The target was bacterial methylated-DNA--protein-cysteine methyltransferase.

Target sequence: MFRSKKIQTPLGEMLAIKSEKGLCMLEFFDGKSTEKQLKEIENLGEILEKDDEILNRLETELNNYFKGNLKEFTIPLDLIGTDFQKKVWNELIKIPFGETRSYKDQSIAVGDLLAIRAVANANGKNKIAIVVPCHRVIGSDGSLTGYAGGKKRKQFLLELESKQLNLF

Starting antibody Fv, with heavy (HC) and light (LC) chains each numbered sequentially: VH: EVQLVESGGGLVQPGGSLRLSCAASGFTFSLYAMNWVRQAPGKGLEWVGFINMEVFGSTTEYSTSVKGRFTISRDNSKNTLYLQMNSLRAEDTAVYYCARQFPMGLLDFWGQGTLVTVSS VL: DIQMTQSPSSLSASVGDRVTITCRASSSVDDVHWYQQKPGKAPKLLIYDTDKLASGVPSRFSGSGSGTDYTLTISSLQPEDFATYYCQQDDSYPYTFGQGTKLEIK

This is the structural model for those sequences.
């Protein structure tokens, strides 16, 4: 049984979906992969748009994140994907607020330097935008390609996180 | 149910000053950059400038036609955007719109506008 | 400043027609946005990031382009589509609009 909530953000409306275990999807409605990811969850069970304590807490944490008042999310997660995808996504979670990695460095952290393309692909299939910080992985040349929410959103998130570190 | 309501337009003499307000509701105002856009009677749209969201220091940018004469400010506690217009000229005659920005210069919601007429 | 030049400045067409409006930037931009404005009303976002429809916009509207050349297409013109259309760049300050294309019923 899944529950959903629509959450307004400065980067657009997002769809949040949780299972009984935790948040399993958070994506922009106009995101490249959002329709496919929603279908994947619909195949696992019924989704109800209904009040939920964890989804309300997520909305509060997202608002504080966009205000610059939150550096770590506390929402429990339910990562749904292959074992390889979960390995990549768990390494994303370790990237601190305001820091970045190259795709090469992310591949090293995953323990599979030779699979940079497969790691990048798994990175791009992340269903939990912002909270699982795939925006913190950038090209070795500094390029911002490969973000499902688009280059403008990735740039915004990186600037937000950089500004907060610079205010120390 | 985003709403933006401009006010403060009217008739003013050249060289005069006028302050426009834009009351915002239905969204968390401090999390958005806000813009002013104007439209002279029978003419097209002209971007006036913007003010950034609070987390980015509420910095401003202006079109060259108004820079030095107009000042954009915001009061996040009152959910209000302002445009202070000084040294007004006849060519500043226009309907002035406030607009919400998302995420760069995309203007996803607009107010109804308020008319400013600069005439002797 | 990046100048946005729309073509044509005005256009007469019949219900059911396919209509194409072009927008040319004086230098390369990443994306263009399109706005619809009816007489006496504020502009309304129609298409953003070149080809994405704003909420509630019918699928007969589409956008395309890259670099300096962008288009708005209405595949089968409806009576409510008679309006003025503006393109806009947000690649650099100042943000600029095209001069507008007035679409009139024939």
């Amino acid at each position: 049984m899944f529950r959903s909530k629509k959450i307004q953000t400065p980067l657009g409306e997002m769809l949040a979906i949780k299972s009984e275990k935790g948040l399993c999807m958070l994506e922009f409605f106009d995101g490249k992969s959002t329709e496919k990811q929603l279908k994947e969850i619909e195949n696992l069970g019924e989704i109800l748009e209904k009040d939920d304590e964890i989804l309300n807490r997520l909305e509060t944490e997202l608002n504080n994140y966009f205000k610059g008042n939150l550096k770590e999310f506390t929402i429990p997660l339910d990562l749904i994907g292959t074992d390889f995808q979960k390995k990549v996504w768990n390494e994303l979670i370790k990237i601190p607020f305001g820091e970045t990695r190259s795709y090469k460095d992310q591949s090293i952290a995953v323990g599979d330097l030779l699979a940079i393309r497969a790691v990048a692909n798994a990175n791009g299939k992340n269903k939990i935008a912002i909270v699982v910080p795939c925006h913190r992985v950038i090209g070795s040349d500094g390029s911002l390609t490969g973000y499902a929410g688009g280059k403008k959103r990735k740039q915004f998130l990186l600037e937000l996180e950089s500004k907060q570190l610079n205010l120390f | 149910e985003v709403q933006l309501v401009e006010s403060g337009g009217g008739l003013v003499q050249p060289g005069g000053s006028l302050r426009l307000s834009c009351a915002a509701s239905g969204f968390t105002f401090s999390l958005y950059a806000m813009n002013w856009v104007r439209q002279a009677p029978g003419k097209g749209l002209e971007w006036v400038g913007f003010i950034n969201m609070e987390v980015f220091g509420s910095t401003t940018e202006y079109s060259t036609s108004v820079k030095g004469r107009f000042t954009i400010s915001r009061d996040n506690s009152k959910n209000t955007l302002y445009l202070q217009m000084n040294s007004l000229r006849a060519e500043d005659t226009a309907v002035y719109y406030c607009a919400r920005q998302f995420p760069m210069g995309l203007l996803d919601f607009w107010g109804q506008g308020t008319l400013v007429t600069v005439s002797s | 400043d990046i100048q946005m030049t729309q073509s044509p400045s005005s256009l007469s067409a019949s219900v059911g027609d396919r209509v194409t409006i072009t927008c040319r930037a004086s230098s390369s931009v990443d994306d263009v946005h399109w706005y619809q404005q009816k007489p006496g009303k504020a502009p309304k976002l129609l298409i953003y990031d070149t080809d994405k429809l704003a909420s509630g916009v019918p699928s007969r509207f589409s956008g395309s382009g890259s670099g300096t050349d962008y288009t708005l297409t209405i595949s089968s013109l409806q009576p409510e589509d008679f309006a003025t259309y503006y393109c806009q760049q947000d690649d650099s300050y100042p943000y600029t609009f095209g001069q507008g294309t007035k679409l009139e019923i024939k």

However plausible, the structures and binding effects described here were computed, and none was measured.

The first mutant, LC D31->Q/LC Y48->H, had lower predicted affinity than the starting design, which remained the template. The tyrosine had rested against target D30 and hydrogen-bonded to it, whereas histidine hardly reached it. LC position 31 only grazed target K152 in either form. The lost hydrogen bond was the likelier cause, although the edits were not separated.

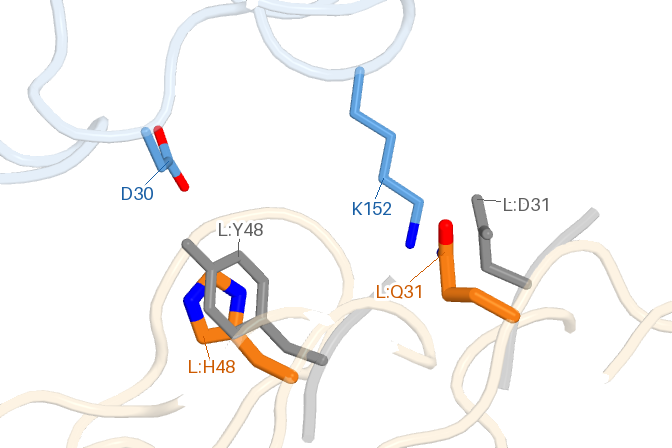
LC Y48->H and LC D31->Q near target D30 and K152, with old side chains gray, new ones orange and target residues blue. Only one of the repeated predictions is pictured each time, with dashes for its possible hydrogen bonds; the description keeps to bonds found in a majority of the models.

HC F102->T was strongly disfavored by the calculation. The phenylalanine, in the third HC binding loop, had covered target loop residues P10, L11 and G12; with threonine, the complex could not be modelled reliably. A small, polar side chain probably offered too little hydrophobic surface for this patch.

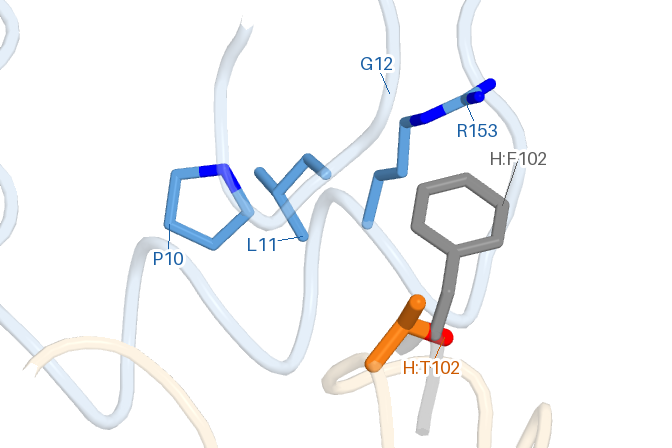
HC F102->T beside target P10, L11, G12 and R153.

The mutant HC L31->F/HC F102->H was far less likely to bind, by the model. In the template, the leucine lay against target P10, F66 and K67, and the phenylalanine against target P10 through G12. No dependable binding geometry emerged, so crowding by the new phenyl ring could not be distinguished from the cost of a more polar histidine.

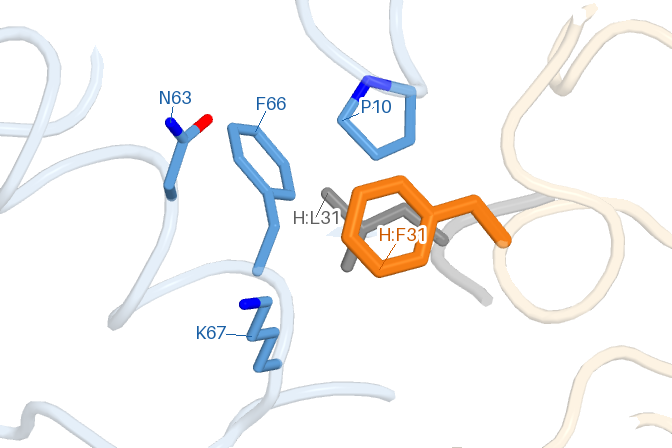
HC L31->F among target P10, N63, F66 and K67.

With HC Y32->L/HC F56->Y/LC D30->Y, predicted affinity was much lower. HC Y32 had hydrogen-bonded to the backbone of target T9, HC F56 had lain along a target helix at F156, E159, L160 and K163, and LC D30 had only brushed target K151. Leucine could not supply that hydrogen bond, but the mutant's placement was too uncertain to blame any one edit.

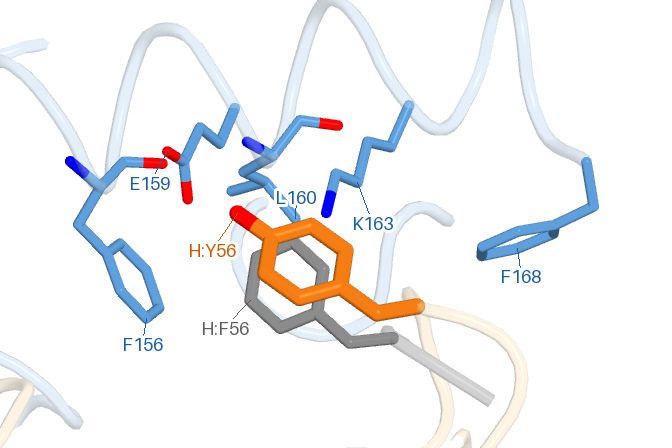
HC F56->Y with target F156, E159, L160, K163 and F168.

HC T28->I/HC P103->A was favored by the calculation and became the template. Threonine had scarcely met target K67, while isoleucine settled against target N63. At HC position 103, proline's contact with target L11 gave way to a main-chain hydrogen bond with target P10. Alanine has the backbone NH that proline lacks, which plausibly helped, though either edit could have contributed.

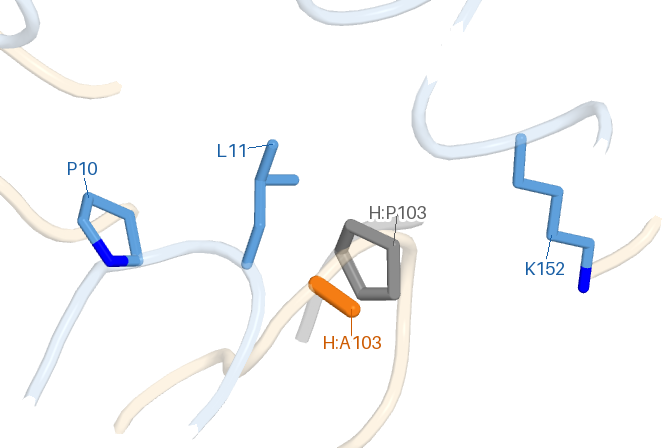
HC P103->A near target P10, L11 and K152.

HC V55->Y/LC Y48->Q left predicted affinity about the same and was not retained. Like valine, the new tyrosine contacted target K67 and L160; it gave up target Q164, reached G68 and K163, and hydrogen-bonded to the L160 backbone. Neighboring HC F56 lost contact with target F156, perhaps offsetting those gains. The LC glutamine preserved the hydrogen bond to target D30, suggesting that another neutral donor could serve there.

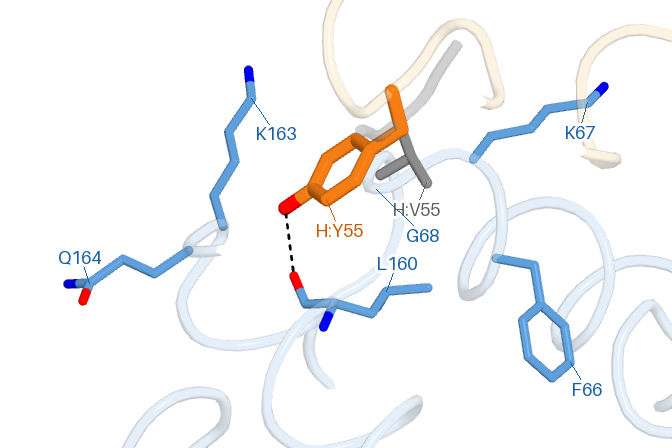
HC V55->Y amid target F66, K67, G68, L160, K163 and Q164.

The pair HC F56->E/LC K52->W was expected to reduce affinity sharply. It removed both the ring lying on the target helix around L160 and a lysine that formed a salt bridge with target D30. The antibody could no longer be placed with confidence. Adding charge at a partly hydrophobic surface and breaking an ion pair were both plausible penalties.

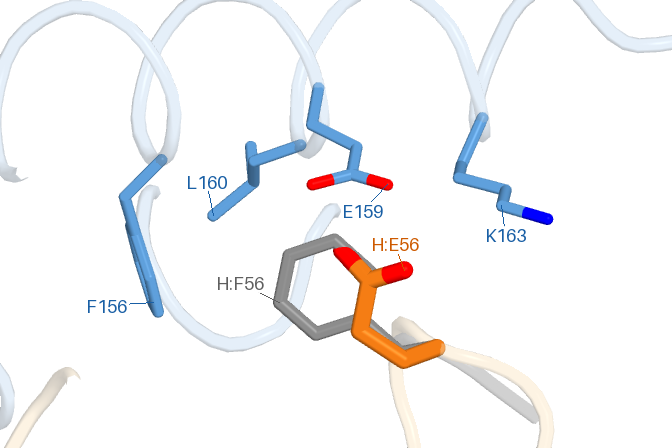
HC F56->E, overlaid on the template's pose, with target F156, E159, L160 and K163.

The calculation was essentially indifferent to LC D31->T, and the template was kept. Aspartate had made only marginal contact with target K152, whereas threonine hydrogen-bonded to it. The new bond may merely have compensated for lost charge attraction or displaced water.

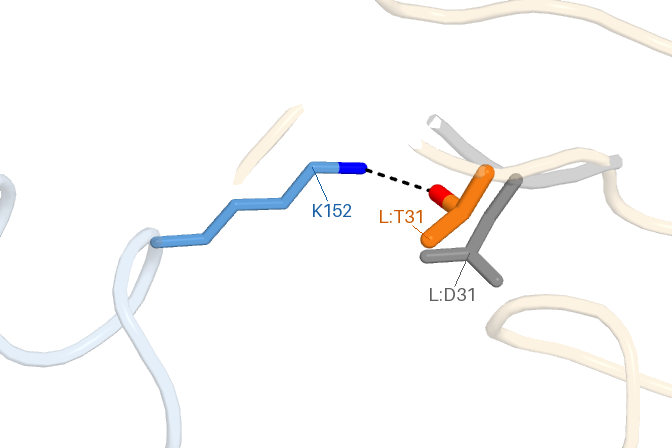
LC D31->T beside target K152.

HC F102->L gave higher predicted affinity and was carried forward. In the template, the ring contacted target L11 and G12; leucine sat against target P10 instead. HC A103 also gained contact with target F156, and HC R100 hydrogen-bonded to target Q8. Taken with the threonine result, this suggested that the site needed a substantial hydrophobic group, and that leucine let the surrounding loop fit better than phenylalanine did.

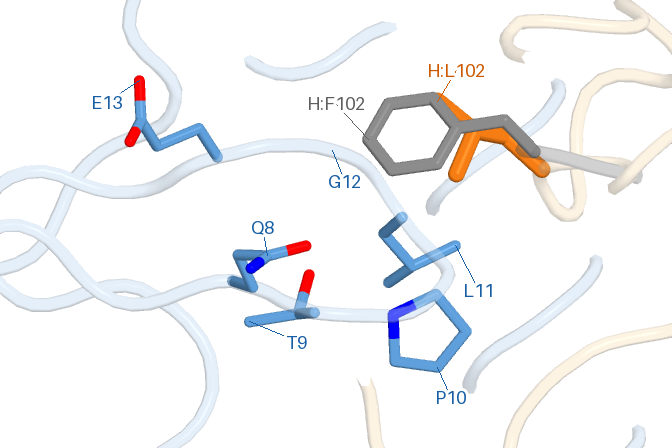
HC F102->L along target residues Q8 through E13.

By the model, HC L31->I/HC A33->P/LC D91->K was more likely to bind, and it became the template. Isoleucine kept leucine's contacts with target F66 and K67 but exchanged target N63 for the less polar P10. Neither of the other positions steadily touched the target before or after. Elsewhere, a close approach between positively charged LC K52 and target R153 disappeared. Better hydrophobic fit and indirect effects on loop shape or charge were all possible contributors.

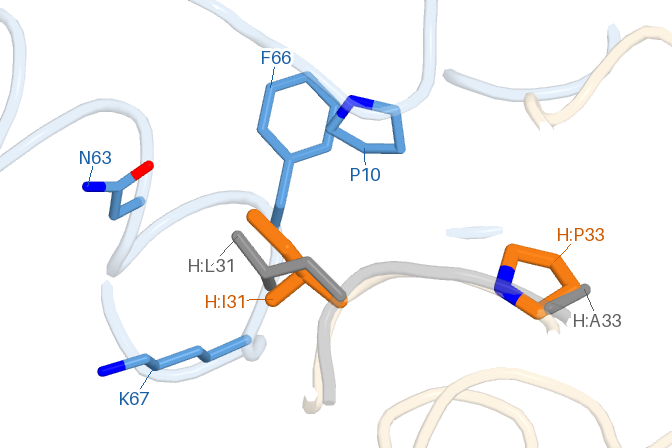
HC L31->I and HC A33->P with target P10, N63, F66 and K67.

HC S30->K/LC Y48->D was heavily disfavored by the calculation. The aspartate replaced a hydrogen bond to target D30 with a like charge close by. The lysine lay against target K67, which serine had only skimmed, adding contact but also positive charge near another lysine. Repulsion at target D30 was the clearest explanation, though it was not tested alone.

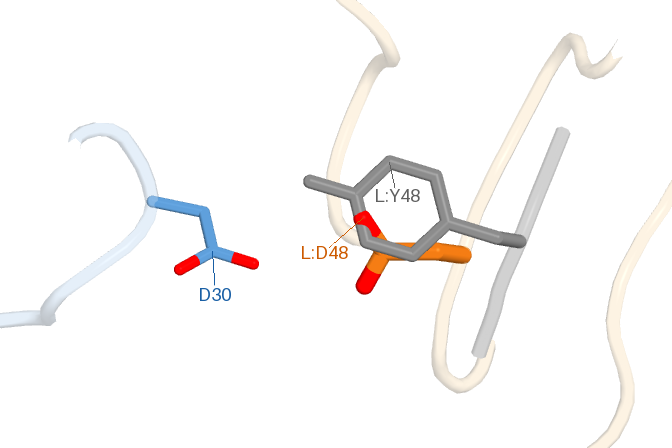
LC Y48->D next to target D30.

On its own, HC Y32->L was expected to reduce affinity. Leucine still touched target P10 but lost the tyrosine's contact with target T9 and the hydrogen bond to its backbone. HC L102 also lost contact with target P10, and HC M104 with target L11. The tyrosine thus appeared to secure this target loop in a way that a purely hydrophobic side chain could not.

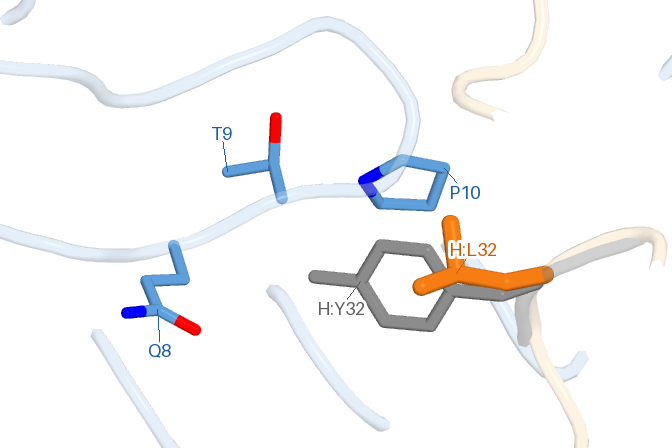
HC Y32->L near target Q8, T9 and P10.

Predicted affinity was far lower for HC L102->Y/HC M104->G/LC Y48->K. The new tyrosine spread beyond target P10 to L11 and G12, and the lysine formed a salt bridge with target D30. Glycine, however, gave up methionine's contacts with target L11, K152 and R153. HC A103 also left target F156, and LC D49 came close to the like charge of target D30. Losing the methionine may have emptied a useful space and loosened the loop, but its share of the effect was unresolved.

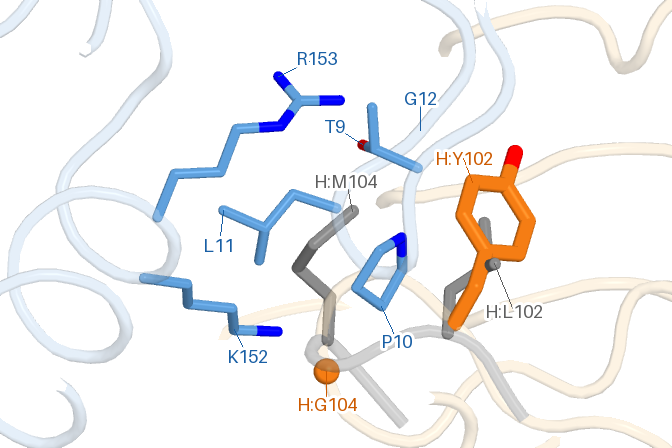
HC L102->Y and HC M104->G with target T9 through G12, K152 and R153.

The mutant HC V55->P/HC F56->H/HC L102->P was much less likely to bind, by the model. HC P55 kept target K67 and made a backbone hydrogen bond to target Q164, while HC H56 kept target F156 and K163 but not E159. Both positions lost target L160, and HC P102 retained only a trace of leucine's contact with target P10. Hydrophobic coverage therefore shrank on two patches, and the prolines may also have distorted their loops.

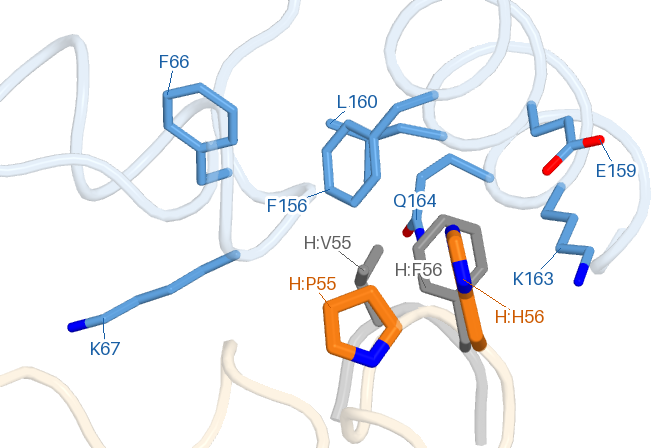
HC V55->P and HC F56->H among target K67, F156, E159, L160, K163 and Q164.

HC I31->L/HC L106->D was disfavored by the calculation. Restoring leucine traded target P10 back for N63, and HC M104 lost contact with target L11. HC position 106 had no stable target contact in either form, so any harm from the aspartate was presumably indirect. The result fitted a preference for isoleucine at HC position 31 without isolating it.

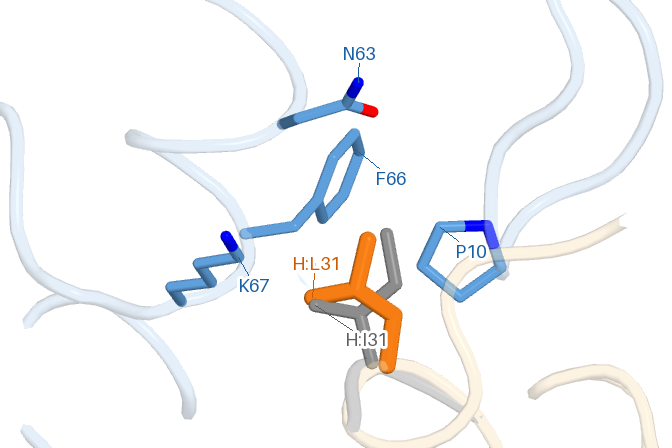
HC I31->L with target P10, N63, F66 and K67.

The best design overall carried HC T28->I/HC L31->I/HC A33->P/HC F102->L/HC P103->A/LC D91->K. Its interface was modelled with confidence, and its predicted affinity was far higher than that of the starting design.

Final sequence: VH: EVQLVESGGGLVQPGGSLRLSCAASGFIFSIYPMNWVRQAPGKGLEWVGFINMEVFGSTTEYSTSVKGRFTISRDNSKNTLYLQMNSLRAEDTAVYYCARQLAMGLLDFWGQGTLVTVSS VL: DIQMTQSPSSLSASVGDRVTITCRASSSVDDVHWYQQKPGKAPKLLIYDTDKLASGVPSRFSGSGSGTDYTLTISSLQPEDFATYYCQQDKSYPYTFGQGTKLEIK

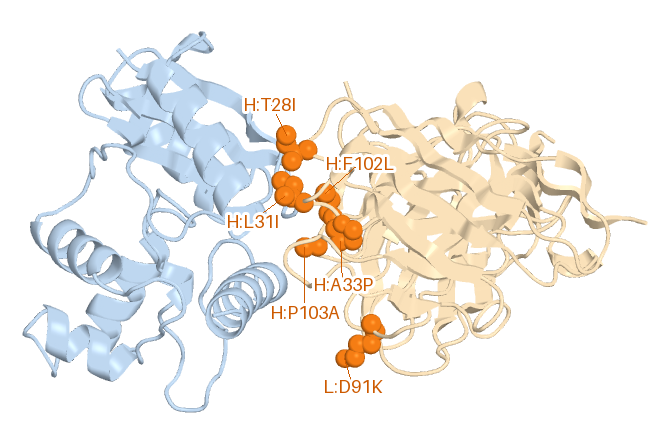
The whole final complex, with the target pale blue, the binder pale orange and side chains that differ from the start as orange spheres.

The predictions favored a binder that gripped the target's T9 to G12 loop with well-fitted hydrophobic groups and hydrogen bonds to its backbone. The clearest preferences, each supported by single edits, were tyrosine at HC 32 and leucine at HC 102. Combined edits pointed to isoleucine at HC 31 against target P10, F66 and K67, alanine with its free backbone NH at HC 103, and a long nonpolar methionine at HC 104 spanning target L11, K152 and R153.

On the target helix around F156 and L160, the favored design kept hydrophobic HC M53, HC V55 and HC F56; every mutant that replaced the last fared much worse, though always alongside other edits. Target D30 appeared to suit a neutral hydrogen-bond donor at LC 48, with LC K52 nearby, and LC D90, never varied, paired with target K152. The predictions argued against acidic groups facing target D30 or L160, a small polar residue at HC 102, and combinations that stripped hydrophobic contact from the HC loops. An added hydrogen bond or salt bridge did not by itself ensure higher predicted affinity.